# Fitting a minibinder to a Lapidilactobacillus DUF3013 protein

The surface to be covered, on a DUF3013 family protein from Lapidilactobacillus, offered exposed strand backbone, a hydrophobic patch and a cluster of acidic side chains. An 85-residue minibinder lay across it, mainly using a helix and a strand.

The target sequence: MDMLSYFDEQIEALDFAGDLNVNWDQDIRSFELEILMTGQTNQLEIEDQEGALKDDEVQYDDAILIYDETKVDGREYADNYLTTIAFNGRQGLSRAIAQGLFAYLKDLLDDGMSDFLDFLDPEMSVATFQLDWDQTAFTQHVQQAEEQGITDFLSYPKY

The starting binder: MKISDFDFDNLDGTTTFSQTVEEKGLSLIIISPPIEEREDDDIYELTVIRNGEEKTYRGIKKAIYNIVLNVLTSFRREIRKAIMQ

In silico complex, binder last:
Amino acid sequence: MDMLSYFDEQIEALDFAGDLNVNWDQDIRSFELEILMTGQTNQLEIEDQEGALKDDEVQYDDAILIYDETKVDGREYADNYLTTIAFNGRQGLSRAIAQGLFAYLKDLLDDGMSDFLDFLDPEMSVATFQLDWDQTAFTQHVQQAEEQGITDFLSYPKY
Amino acid sequence: MKISDFDFDNLDGTTTFSQTVEEKGLSLIIISPPIEEREDDDIYELTVIRNGEEKTYRGIKKAIYNIVLNVLTSFRREIRKAIMQ
């Protein structure tokens, strides 16, 4: 099974209330998992140089970079992503890592959407919102997949 | 630049946040009310400088926070698109 087919299956299985998309770039040899949450808040009074504005849409976007360490150094881009995950392109992506990733994403996105909705709710006193990557929790999910005996690798898609 | 860098409760006077990544630039200038005199309806001013254009907003803390979040969302997507090309 290739990485793209696996990601598509896992995204569908998550049934995330927001948008979760996989983007693959053949030239940089990287995958991007993009997380988008969009919501409405009560109209707050805002003025620009031309007068009052009506703007009640809030968007939160984040992404995970999954990169082939034999081709690029994804750490150069780390500030632009929630996290970066390296794989050895000569082997492919460990299925244990991929399974652990989506098991952790289930927790992260369920909690994240709940927190985002609280942040949007005018009756809640929630001032801020962001996703926070918990590397320890992610690593524990990967370890659980390894303890199940998962040792195979997902291959590059043919593009 | 992440939304967590914007601790509005502790901003005082004029604060500037600037970043350039992949030849894309963003500057956010926030004028905050004095910390000692703050009330929930106090007005913040935000100036967004992006791609050589400048736009100024005025509003309460939550309204300005939401604009910063939307601007950062848009800018981070622009940066990632530049990386992935």

Early in the binder's helix, A63, N66, I67 and L69 met the patch formed by target L44, I46, V58, Y60 and F119. Farther along, binder R76, R77 and R80 faced target E32, E34, D61 and D62.

Every structure here was modelled, and every verdict on binding was predicted from such models, not measured. Each step made changes to the template, the best design up to that point.

## 1. N66Y

N66Y was predicted to impair binding. The tyrosine kept asparagine's contact with target V58 and reached L44, but binder S4 lost a hydrogen bond to target Q130, and binder M84 left target S30. Those distant losses may have outweighed the local gain. The starting design remained the template.

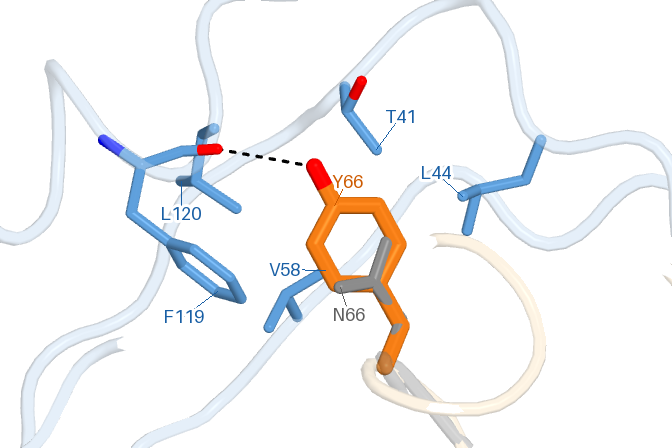
N66Y, with the old side chain gray, the new one orange, and target T41, L44, V58, F119 and L120 blue. Dashes in these pictures mark polar contacts in a single prediction; the text goes by what most predictions agree on, which may be fewer bonds.

## 2. I60A, L69V, R77M, I83E

Together, I60A, L69V, R77M and I83E were predicted to impair binding sharply. Neutral methionine could not keep arginine's salt bridges to target E34 and D61, and the shorter valine no longer reached target F119. Binder E83 hydrogen-bonded to target N80, apparently too little compensation, while position 60 stayed peripheral. None was kept.

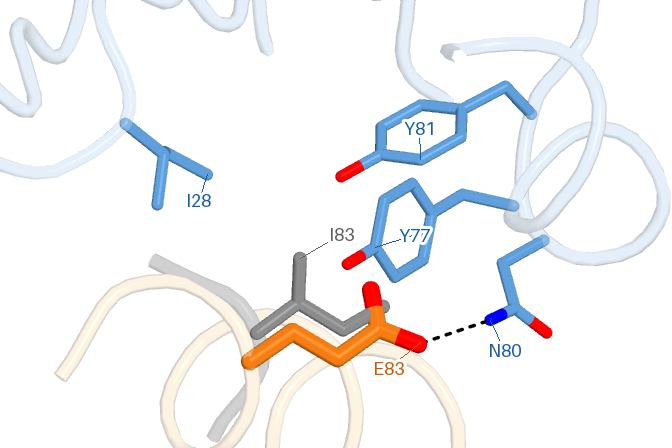
I83E beside target I28, Y77, N80 and Y81.

## 3. S4Y, L69K, I79M

S4Y, L69K and I79M were predicted to impair binding greatly and were dropped. Lysine bonded to the backbone of target F129 but left F119, putting a charge in hydrophobic surroundings. Tyrosine lost serine's hydrogen bonds to target Q130, and methionine only grazed target N80. Any of these could have contributed.

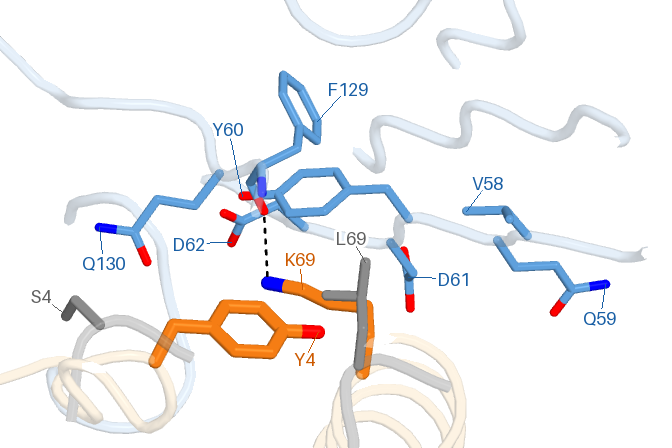
L69K and S4Y with target Y60, D61, D62, F129 and Q130.

## 4. E54D, Y57M, N66G, R80Q

With E54D, Y57M, N66G and R80Q, the prediction was impaired binding, so the template stood. The binder sat differently, its D54 engaging target Q49 while methionine lost target L53 and glycine lost V58. Glutamine hydrogen-bonded to target N80 and Y81, probably a poor trade for arginine's salt bridges to E32, E34 and D61.

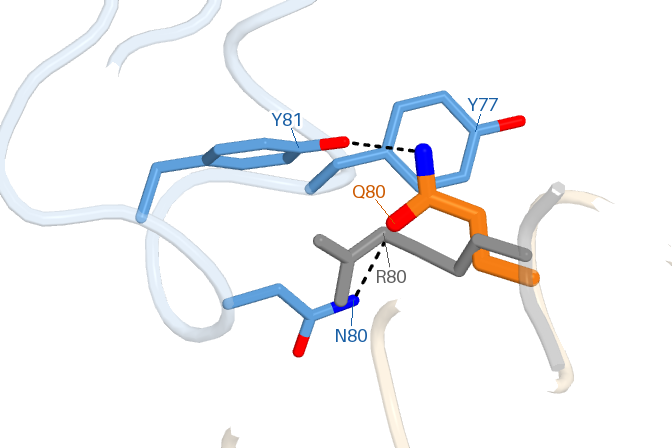
R80Q near target Y77, N80 and Y81, with the old binder laid onto the new pose.

## 5. T73S

T73S was predicted to improve binding. In mid-helix, threonine had hydrogen-bonded to the backbone of target Q59. Serine kept that bond, added another to the backbone of D61 and settled against Y60. Losing a methyl group plausibly let the hydroxyl fit the target strand better. This design became the template.

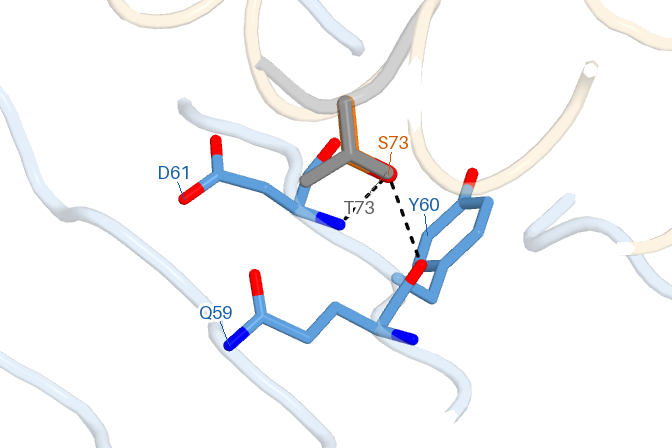
T73S against target Q59, Y60 and D61.

## 6. N66Y

Tried on the new template, N66Y was again predicted to impair binding and was set aside. Where asparagine had met only target V58, the ring also covered T41, L44, F119 and L120, although binder K62 lost target L44. The contacts did not readily explain this result.

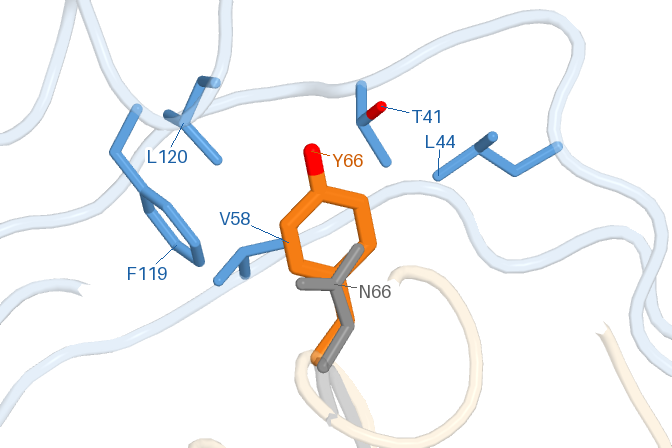
N66Y among target T41, L44, V58, F119 and L120.

## 7. R58K, L69W, I83L

R58K, L69W and I83L were predicted to impair binding severely, leaving the template unchanged. Lysine preserved the backbone pairing with target E47. Tryptophan spread toward target F116 and F129 but abandoned F119, while binder L83 and R76 both stopped resting against target N80. The bulky ring may have unseated the helix, though it was not tested alone.

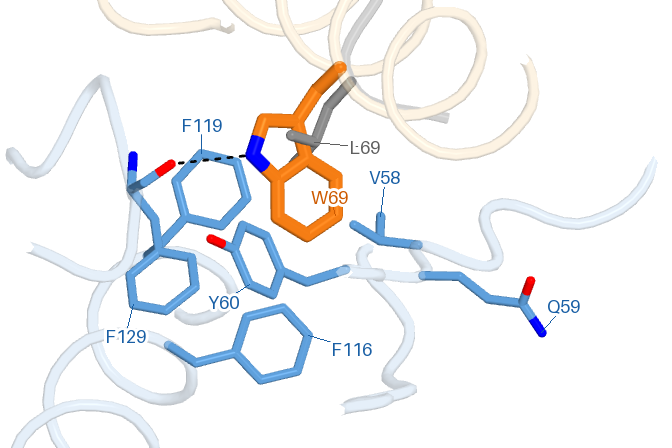
L69W with target V58, Q59, Y60, F116, F119 and F129.

## 8. V21E, N70L, R80F

The combination of V21E, N70L and R80F was predicted to impair binding heavily and was discarded. In a shifted binding mode, leucine exchanged asparagine's hydrogen bonding to the target backbone for contact with V58, Y60, F116 and F119. Neither binder E21 nor F80 found a steady partner, and losing arginine's salt bridges was probably costly.

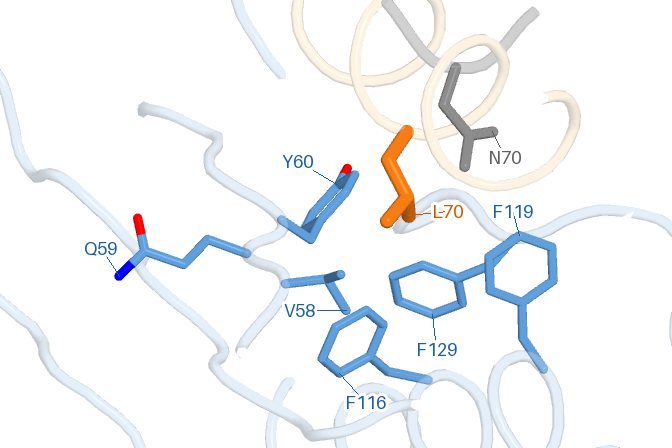
N70L near target V58, Y60, F116 and F119, with the old binder superimposed on the new pose.

## 9. L69R, S73N, R76K, M84W

L69R, S73N, R76K and M84W were predicted to impair binding drastically, and the template stayed. The old residues had spanned the site, from target F119 through D62 to S30. The variant could not be placed reliably, so no new contacts could be read. A charge facing the hydrophobic patch was one possible cause.

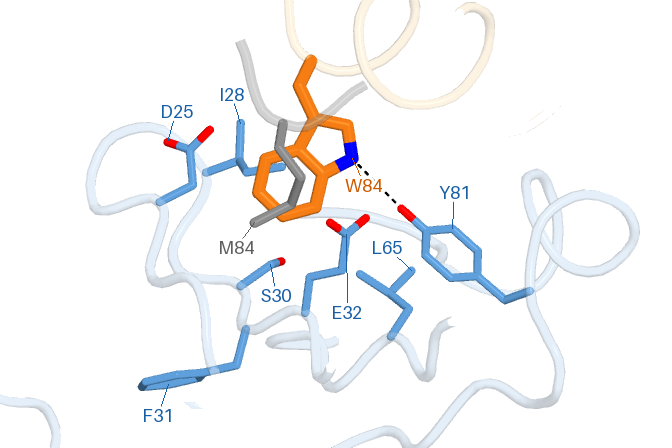
M84W with target D25, I28, S30, E32 and L65.

## 10. P34K, Y65Q, N66Y

P34K, Y65Q and N66Y were predicted to improve binding, and all were carried forward. Binder Y66 covered the same patch as in step 6, now also hydrogen-bonding to the backbone of target L120. Glutamine touched target A127, releasing the old tyrosine's partners F119, T128 and F129. Binder F8 gained target A127 and T128, and binder M1 bonded to target N80.

Why did N66Y fare differently in company? Binder K34 had no stable target contact, so perhaps adjacent tyrosines had competed for room around target F119. An indirect effect of P34K remained possible.

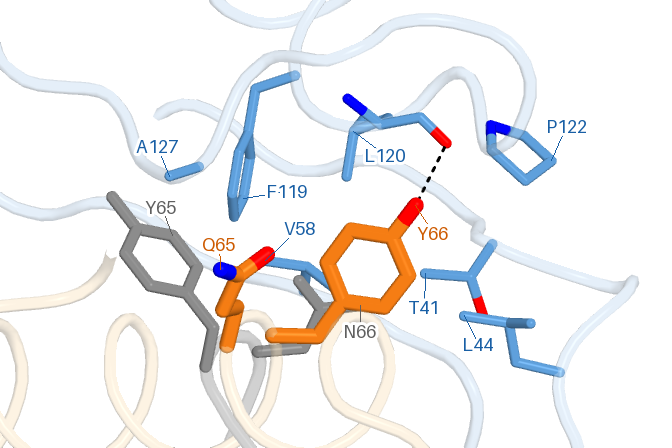
N66Y and Y65Q with target L44, V58, F119, L120 and A127.

## 11. D9E, P33E, I35V, N70T

For D9E, P33E, I35V and N70T, the prediction was improved binding, giving a new template. The longer binder E9 reached target A127, and threonine kept asparagine's bond to the backbone of target Q59. Binder L69 and S73 regained packing against target Y60 and D61, respectively, suggesting a better-seated helix, although binder R80 lost its bridge to target E32. Positions 33 and 35 stayed off the interface, and no single change could be credited.

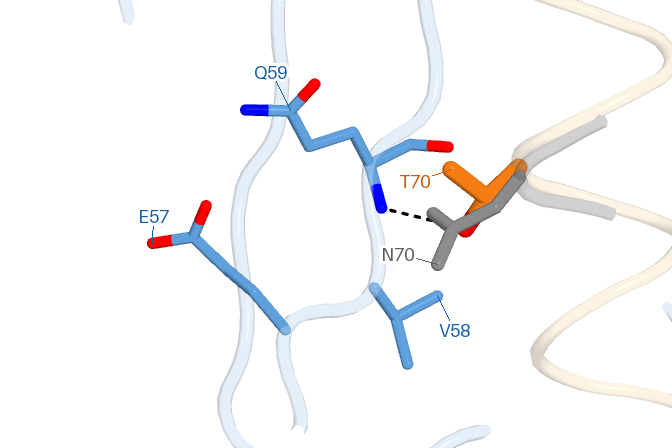
N70T beside target E57, V58 and Q59.

## 12. M1H, I43Y, T56N, I79S

M1H, I43Y, T56N and I79S were predicted to impair binding and went no further. The binder's first residue lost its backbone bonds to target D79 and N80, asparagine lost threonine's hydrogen bond to target Q49, and serine scarcely reached N80. Tyrosine's new hold on target E45 and E47 apparently did not compensate.

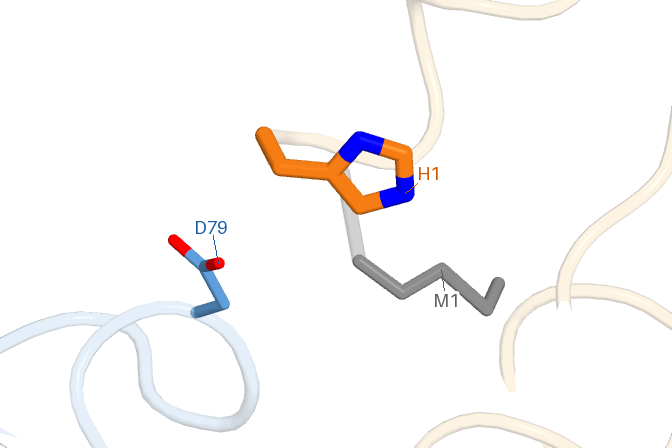
M1H near target D79, with the old binder overlaid on the new pose.

## 13. T56K, Q65M, R76Y

As a set, T56K, Q65M and R76Y were predicted to impair binding. Arginine had formed a salt bridge with target D62 and bonded to the backbone of D79 and Y81, whereas tyrosine held nothing steadily. Lysine gave up the bond to target Q49. These losses probably outweighed methionine's added contact with target F119, and the template was retained.

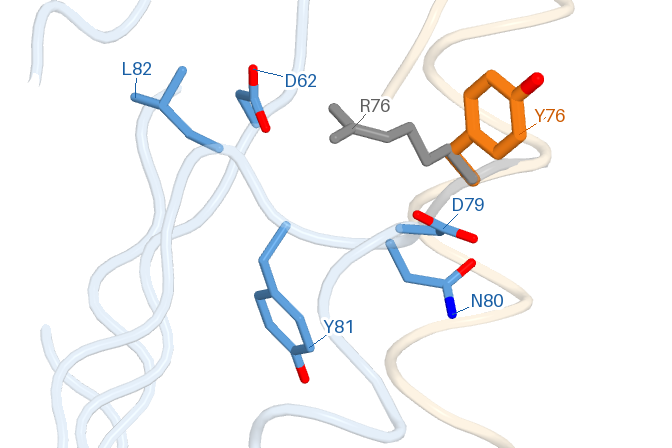
R76Y with target D62, D79, N80, Y81 and L82.

## 14. Y57V, Y66N, T70S, S73N

Y57V, Y66N, T70S and S73N were predicted to impair binding and were not adopted. Removing the rings cost packing against target D48 and L53 at position 57, and against T41, L44 and L120 at position 66. Binder S70 still bonded to target Q59, but N73 lost serine's bonds to the target backbone, consistent with a spot suited to a small hydroxyl.

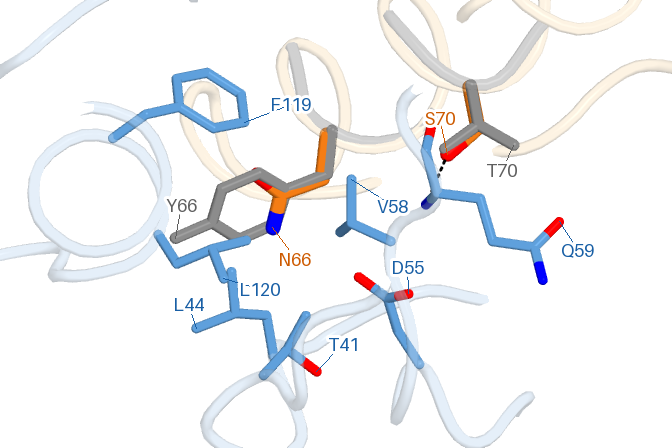
Y66N and T70S with target T41, L44, V58, Q59, F119 and L120.

## 15. F8Y, Q65M, R80L

F8Y, Q65M and R80L were predicted to impair binding strongly, so the template held. Leucine still touched target N80 and Y81 but could not form salt bridges with E34 and D61, a likely penalty. Binder positions 8 and 65 also loosened their contact with target A127.

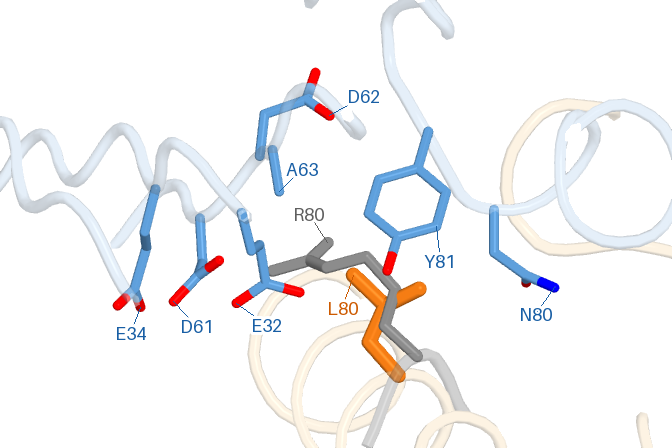
R80L with target E34, D61, A63, N80 and Y81.

## What the target wanted

The best design came from step 11 and was predicted to bind far better than the start. It carried D9E, P33E, P34K, I35V, Y65Q, N66Y, N70T and T73S.

Its sequence: MKISDFDFENLDGTTTFSQTVEEKGLSLIIISEKVEEREDDDIYELTVIRNGEEKTYRGIKKAIQYIVLTVLSSFRREIRKAIMQ

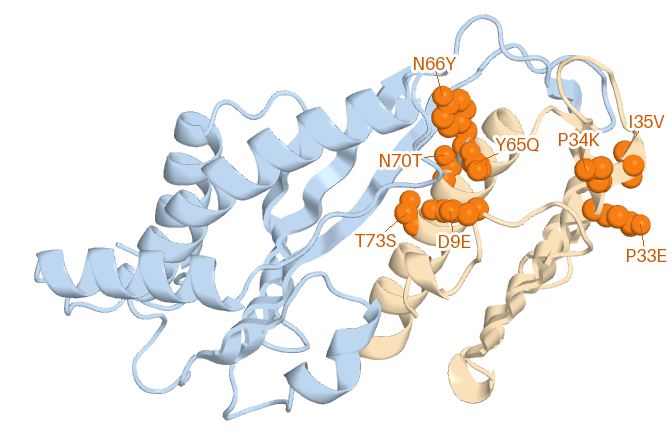
The final complex, with the target pale blue, the binder pale orange and side chains that differ from the start as orange spheres.

The predictions favored a helix whose chemistry followed the surface beneath it. Over the hydrophobic patch, that meant leucine at binder position 69 and tyrosine at 66, the latter only alongside Q65 and K34. Along the target strand, it meant small hydrogen-bonding side chains, with serine at 73 supported on its own and threonine at 70 as part of a group. Facing the acidic cluster, it meant arginines at 76, 77 and 80. Backbone bonds from binder M1, R58 and I60 secured the edges.

The predictions disfavored tyrosines at both 65 and 66, and every design that replaced L69 or one of those arginines, though such replacements always came with other changes. Extra packing alone was an unreliable guide: the favored designs gained it while keeping hydrogen bonds to the target backbone and positive charge against the acidic cluster.